Designing a minibinder against an RNase H-like domain

An exposed β-strand poses a particular chemical problem. Its backbone offers hydrogen bonds that water already satisfies, so a binder must replace that water and also suit the greasy and charged side chains nearby. Here the strand belonged to a reverse transcriptase RNase H-like domain-containing protein from Phaseoleae, and the binder was 64 residues long. Every structure and outcome that follows came from computation, with nothing measured in an assay.

Target sequence: MAMKNNLSERLTSAPVLVIPEVGRPFDVFCDASHQGLGCVLMQEKRVVAYASRQLKVHERNYPTHDLELAAVVFALKIWRHYLYGARFQVFSDHKSLKYLFDQKELNMRQRRWMEFLKDYDFQLMYHPGKANVVADALSRK

Starting binder: MKILSPDDPLARDVLEVDADEIVVVFPDNDDGTIVVYKRTDDDGEPTVYQFDSLEELEEFLEEQ

Co-folded model of the target and the binder:
């Protein structure tokens, strides 16, 4: 199924963007679907940027918690300039990420992602609120 | 629409991510938007485009 249809529907109601202020904290909202990954960068409850990517063929059958972790990794790579060296919060509306951070036995993919995340200083938050609706929309349909 | 060189700061961020297709949207200094779109062809060669709006990107995709 083409990313084209999903992109058009998800992005036609995009929020108004604000230029970020350096030195102020950010919040990251991430979500995933079987079609793609979506994320929103916010500062003081205002949207600063958003991004999405299509899943690779081999990723489409990943378990939900792997896809959610992949979405976090994607966001941190794209927004490294804002996030590296800062303390920030990452929000997800799925409990599956908490499971991965507590898990003792990780496969090689999960281990590489967790090692990447170790260089960042963030707190994982569960937030079933309106801000994740945008990230969810970017990842679906 | 323009095609960004690999050395362009806007292109470097998306080129460093191992994914075939990426969209990033952020504000322009002139109260507009900047849309950066990475697409990878069948040979694994990436191209990074810049658009002034999501509508422009959508139009580009419809022509494919």

At the outset, the binder's first strand paired with the target's strand at Tyr50, Ser52 and Gln54, while binder Val17, Ile22 and Val24 covered the target helix bearing Phe74 and Ile78. Each variant was made from the incumbent, the best design so far, and compared with it.

1. P27D, in the loop after the binder's first strand, was predicted to be very harmful. Proline had rested against target Leu17 and Ile19, and with aspartate the complex could not be modelled reliably. Trading a rigid, nonpolar ring for a charge probably suited this greasy patch poorly.

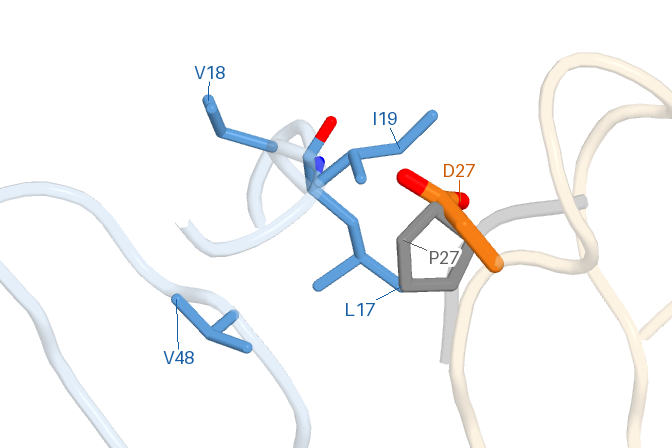
P27D overlaid on the earlier pose near target Leu17, Val18, Ile19 and Val48, with the old side chain gray, the new one orange and target residues blue. In every panel, a dashed line is a polar contact in that particular model; the text goes by what most predictions agree on, which may be fewer bonds.

2. With N29E/E58N, predicted affinity was far lower. Binder Asn29, in a loop, had grazed target Ile19, and Glu58, in the second helix, had leaned on target Ser8. No dependable binding arrangement emerged, and the two mutations' effects could not be separated.

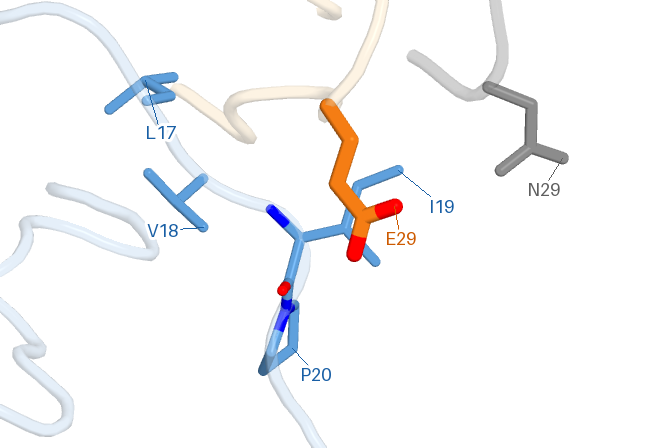
N29E overlaid on the earlier pose near target Leu17, Val18, Ile19 and Pro20.

3. The E62Q variant was predicted to bind much more weakly. It removed a charge from the binder's second helix and left the placement on the target uncertain. Glu62 had made no lasting target contact, so the contacts offered no explanation.

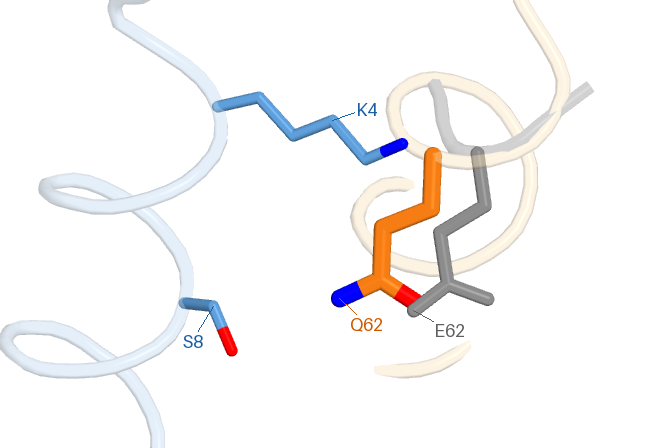
E62Q overlaid on the earlier pose near target Lys4 and Ser8.

4. E21H/V25L, both in the first strand, lowered predicted affinity sharply. Binder Glu21 had shared a backbone hydrogen bond with target Gln54, while Val25 both bonded to and lay against target Tyr50. The variant had no trustworthy pose. Leucine favors strands less than valine does, which may have contributed, though histidine could also have been responsible.

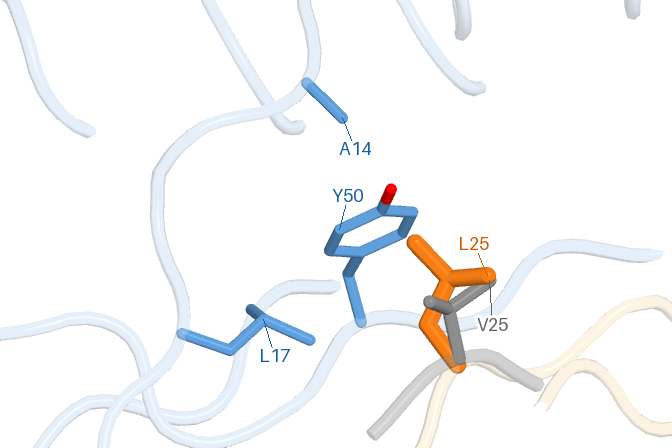
V25L overlaid on the earlier pose near target Ala14, Leu17 and Tyr50.

5. V23E, in the middle of that strand, was predicted to bind far more tightly and became the incumbent. Valine had touched target Leu7. Glutamate kept the backbone hydrogen bond to target Ser52 and added a salt bridge to target Lys141, a charge pairing that plausibly drove the gain. The binder also shifted, leaving its Pro27 against target Val47 and Tyr50.

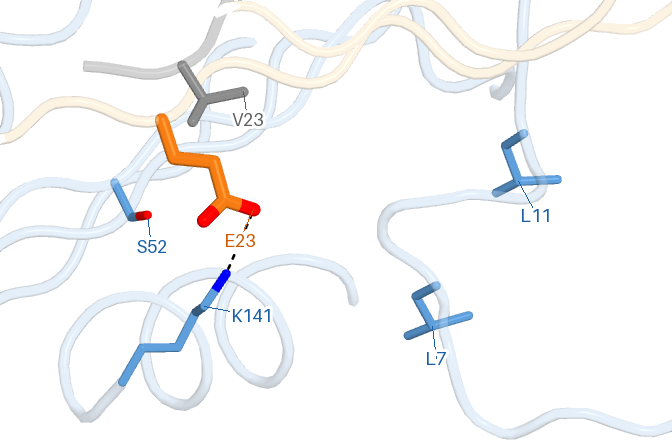
V23E with target Leu7, Leu11, Ser52 and Lys141.

6. P27V was predicted to be harmful. In a shifted pose, this loop residue kept target Tyr50, lost Val47 and formed a backbone hydrogen bond with Val48, while binder Val24 gained contact with target Ala51. The new bond evidently did not compensate, perhaps because proline's ring had held the loop in a useful shape.

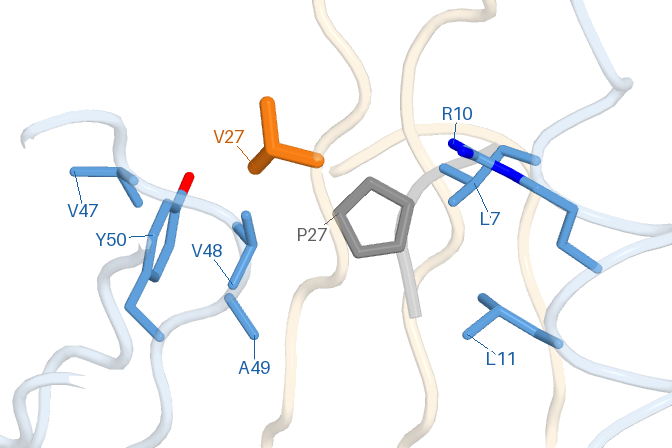
P27V with target Val47, Val48, Ala49 and Tyr50 among its neighbors.

7. For E23V/N29D, predicted affinity fell steeply. Restoring valine to the strand removed the salt bridge to target Lys141, and the loop's new Asp29 only brushed target Ile19. The binder moved, gaining contacts at target Ala51, Arg53 and Gln54 but pulling its Pro27 off target Val47 and Tyr50. Undoing the previous gain was probably enough to explain the fall.

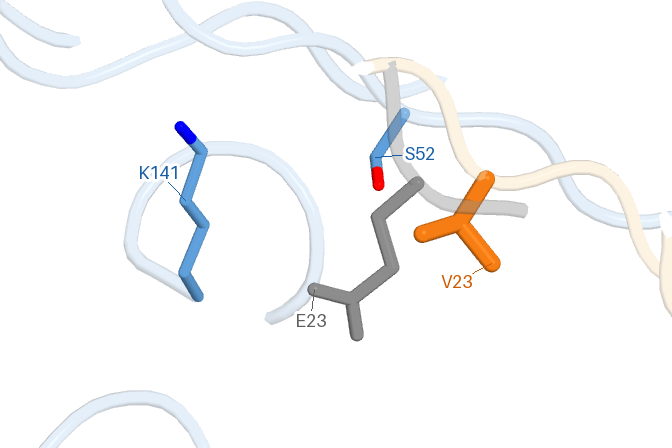
E23V with target Ser52 and Lys141.

8. E23I alone was predicted to be strongly harmful. Isoleucine kept the strand's bond to target Ser52 and reached Leu7, but could not pair with Lys141. Binder Pro27 slid from target Val47 and Tyr50 to Leu17 and Val18. Nonpolar contact appeared to be a poor substitute for the salt bridge.

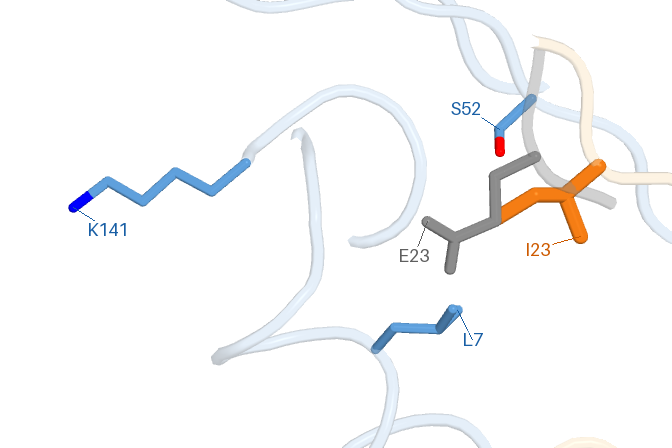
E23I with target Leu7, Ser52 and Lys141.

9. The E23L variant was likewise predicted to bind far more weakly. The backbone bond to target Ser52 survived, the Lys141 bridge did not, and binder Pro27 again moved toward target Leu17. Since differently shaped nonpolar side chains fared alike, the missing charge was the likelier cause.

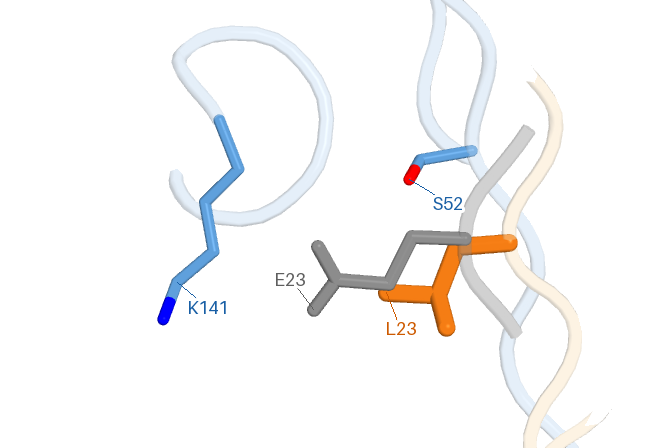
E23L with target Ser52 and Lys141.

10. V17R/D28Y, in separate binder loops, gave a much lower predicted affinity. Val17 had nestled against target Phe74, Lys77 and Ile78, whereas Asp28 had no persistent partner. The variant could not be placed with confidence. A long cation seemed ill suited to a greasy spot beside a lysine, although this pair alone could not establish that.

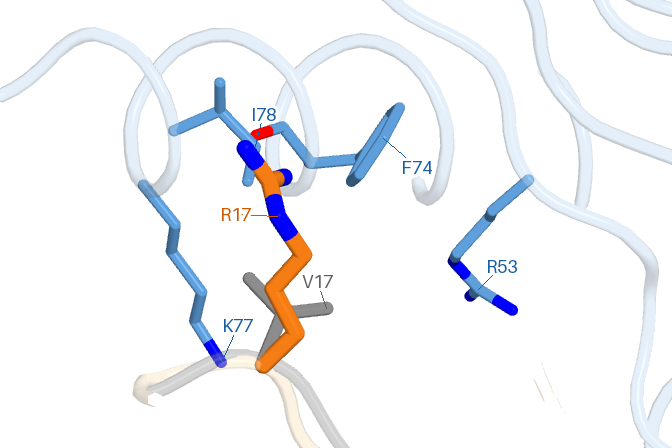
V17R overlaid on the earlier pose near target Arg53, Phe74, Lys77 and Ile78.

11. E16A/E23V was predicted to do considerable harm. Binder Glu16, in the first helix, gave up its salt bridge to target Arg80, and alanine found no partner. Valine on the strand kept the bond to target Ser52 but forfeited Lys141, and the pose shifted. Because position 23 was already known to be sensitive, the cost of losing Glu16 remained unclear.

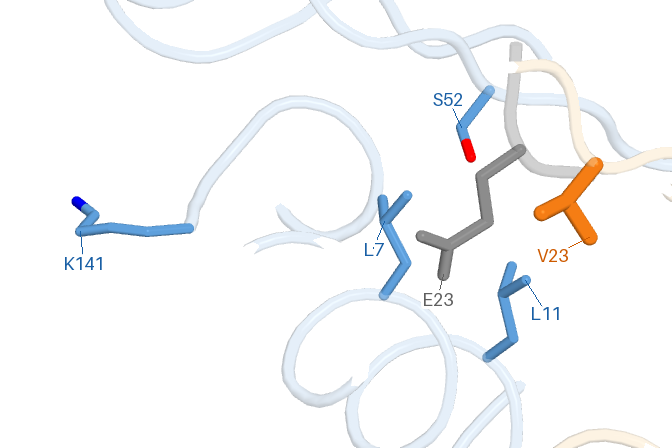
E23V with target Leu7, Leu11, Ser52 and Lys141.

12. With P27T, the binder was predicted to bind more weakly. Threonine touched target Val47 and Val48 and made a backbone bond to the latter, but lost Tyr50. The shifted pose also added a hydrogen bond between binder Asp18 and target Lys56. As with valine, extra bonding apparently failed to replace what proline supplied.

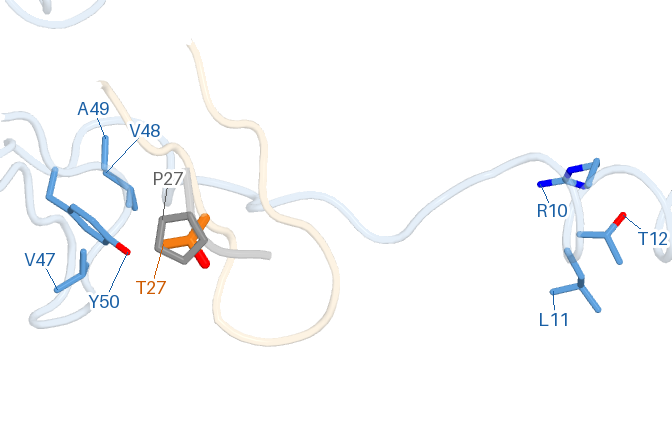
P27T with target Val47, Val48, Ala49 and Tyr50 among its neighbors.

13. Predicted affinity dropped greatly with A19Q/N29W, both in loops. Binder Ala19 had sat against target Arg53. Glutamine hydrogen-bonded to that arginine and also pressed on target Lys56, whose salt bridge to binder Asp18 disappeared. Trp29, like the asparagine before it, found no stable contact. Glutamine may have crowded out the bridge, but neither mutation was tested alone.

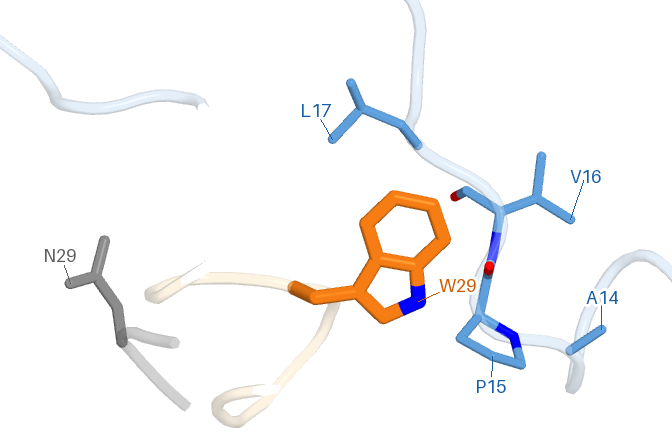
N29W near target Ala14, Pro15, Val16 and Leu17, with the old binder overlaid on the new pose.

14. P27R/L54K was predicted to be highly harmful. Arginine in the loop kept target Tyr50 and made the backbone bond to Val48, but lost Val47. In the second helix, binder Leu54 had no regular partner, and its replacement brought a positive charge close to target Lys141. Repulsion there may have compounded the loss of proline.

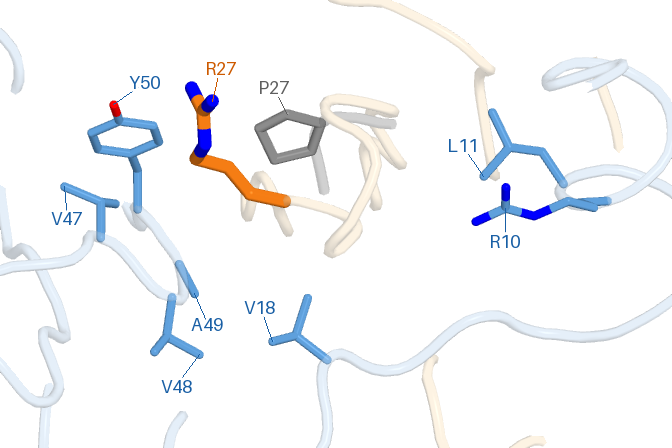
P27R with target Val47, Val48, Ala49 and Tyr50 among its neighbors.

15. The first-strand pair E21D/E23I had lower predicted affinity. Binder Glu21 had only skimmed target Ser52, Arg53 and Gln54, whereas aspartate settled against Gln54. Isoleucine again lacked the Lys141 bridge, and binder Pro27 drifted to target Leu17 and Val18. The loss was milder than with E23I alone, suggesting that Asp21 offset part of it.

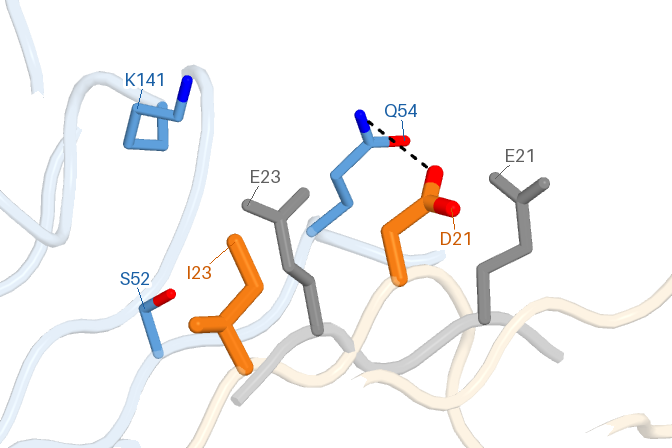
E23I and E21D with target Ser52, Gln54 and Lys141.

16. E23H/V25Q was predicted to weaken binding severely. These strand positions had held target Ser52, Lys141 and Tyr50, and no reliable complex was found once they changed. Histidine lacks glutamate's negative charge, and glutamine is a more polar neighbor for the tyrosine ring, so either could have mattered.

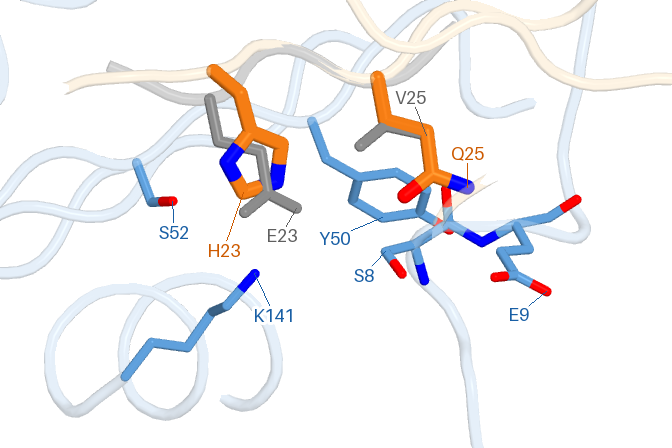
E23H and V25Q overlaid on the earlier pose near target Ser8, Glu9, Tyr50, Ser52 and Lys141.

17. D28Y by itself was predicted to be harmless, with essentially no change, and the incumbent stayed. The pose shifted, but neither side chain at this loop position engaged the target consistently. That pointed to V17R as the main liability in variant 10.

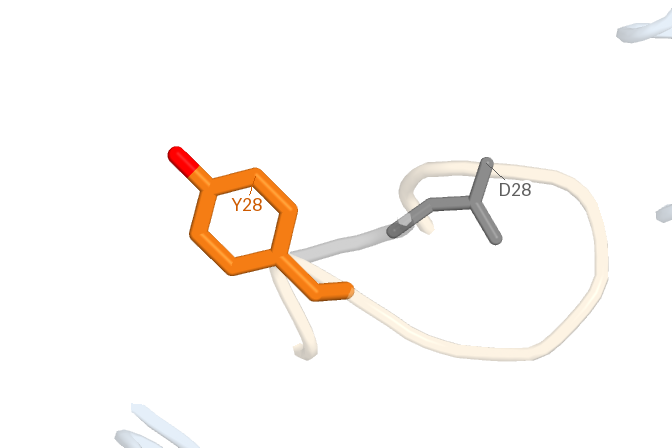
D28Y with the old binder overlaid on the new pose and no target residue close enough to draw.

18. P27I lowered predicted affinity. In a shifted pose, isoleucine kept target Val47 and Tyr50 and added both side-chain contact and a backbone bond at Val48. Even preserving proline's partners did not suffice, which strengthened the inference that its constraint on the loop mattered.

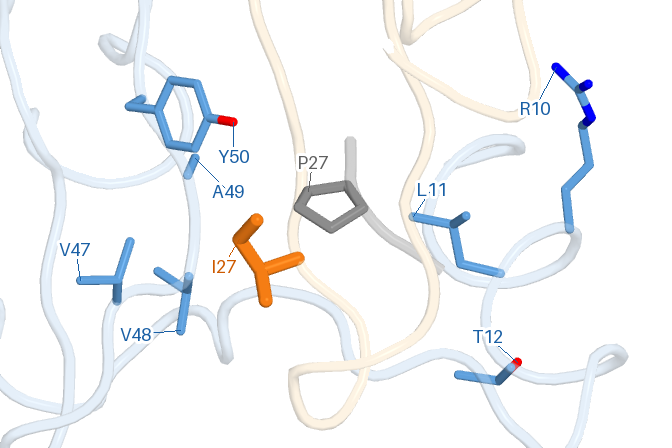
P27I with target Val47, Val48, Ala49 and Tyr50 among its neighbors.

19. D13A/F26Y was predicted to be helpful and became the incumbent. In the first helix, alanine kept contact with target Ile78 while giving up aspartate's hydrogen bond to His81. On the strand, tyrosine retained target Ala49 and reached Leu17. Binder Pro9 and Asn29 gained contacts with target Pro15 and Val18, respectively, though Pro27 lost target Val47. Removing a charge beside Ile78 and extending the aromatic side chain were both plausible benefits, and neither could be credited alone.

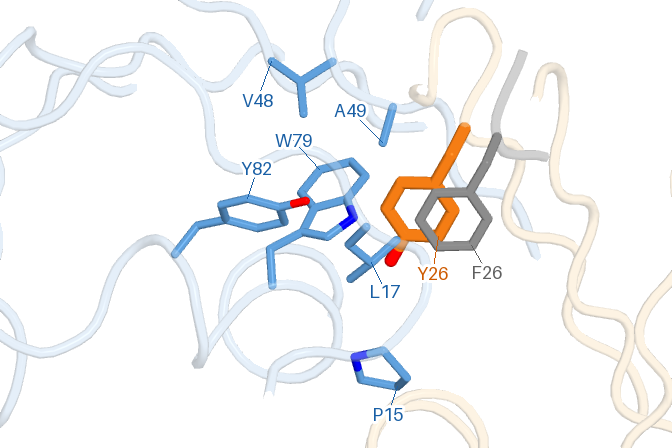
F26Y with target Pro15, Leu17, Val48, Ala49, Trp79 and Tyr82.

That design, carrying D13A/V23E/F26Y, was the best overall. Its interface was modelled with confidence, and it was predicted to bind far more tightly than the start.

Final binder: MKILSPDDPLARAVLEVDADEIEVVYPDNDDGTIVVYKRTDDDGEPTVYQFDSLEELEEFLEEQ

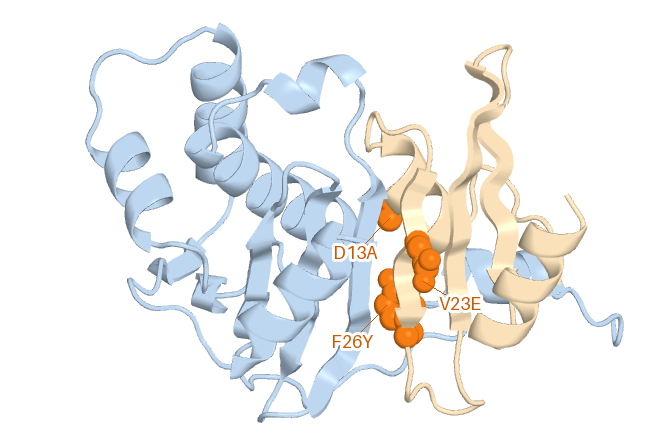
The final complex, with the target pale blue, the binder pale orange and the side chains that differ from the start as orange spheres.

For this target, the predictions favored a binder strand paired through Glu23 and Val25 with target Ser52 and Tyr50, with the acidic side chain at 23 reaching target Lys141. They favored nonpolar cover for target Phe74 and Ile78, supplied by binder Ala13, Val14, Val17, Ile22 and Val24, and an aromatic residue at 26 against target Leu17 and Ala49, although Ala13 and Tyr26 were only tested together. Proline was preferred at binder position 27, and the best design kept a small Ala19 beside the salt bridge from Asp18 to target Lys56. Position 28 tolerated tyrosine.

The predictions argued against nonpolar residues at binder position 23, against replacing Pro27 even for an extra hydrogen bond, and, for reasons the contacts did not reveal, against E62Q. More tentatively, they disfavored replacing binder Val25, crowding target Lys56, and placing positive charge at binder position 17 or near target Lys141.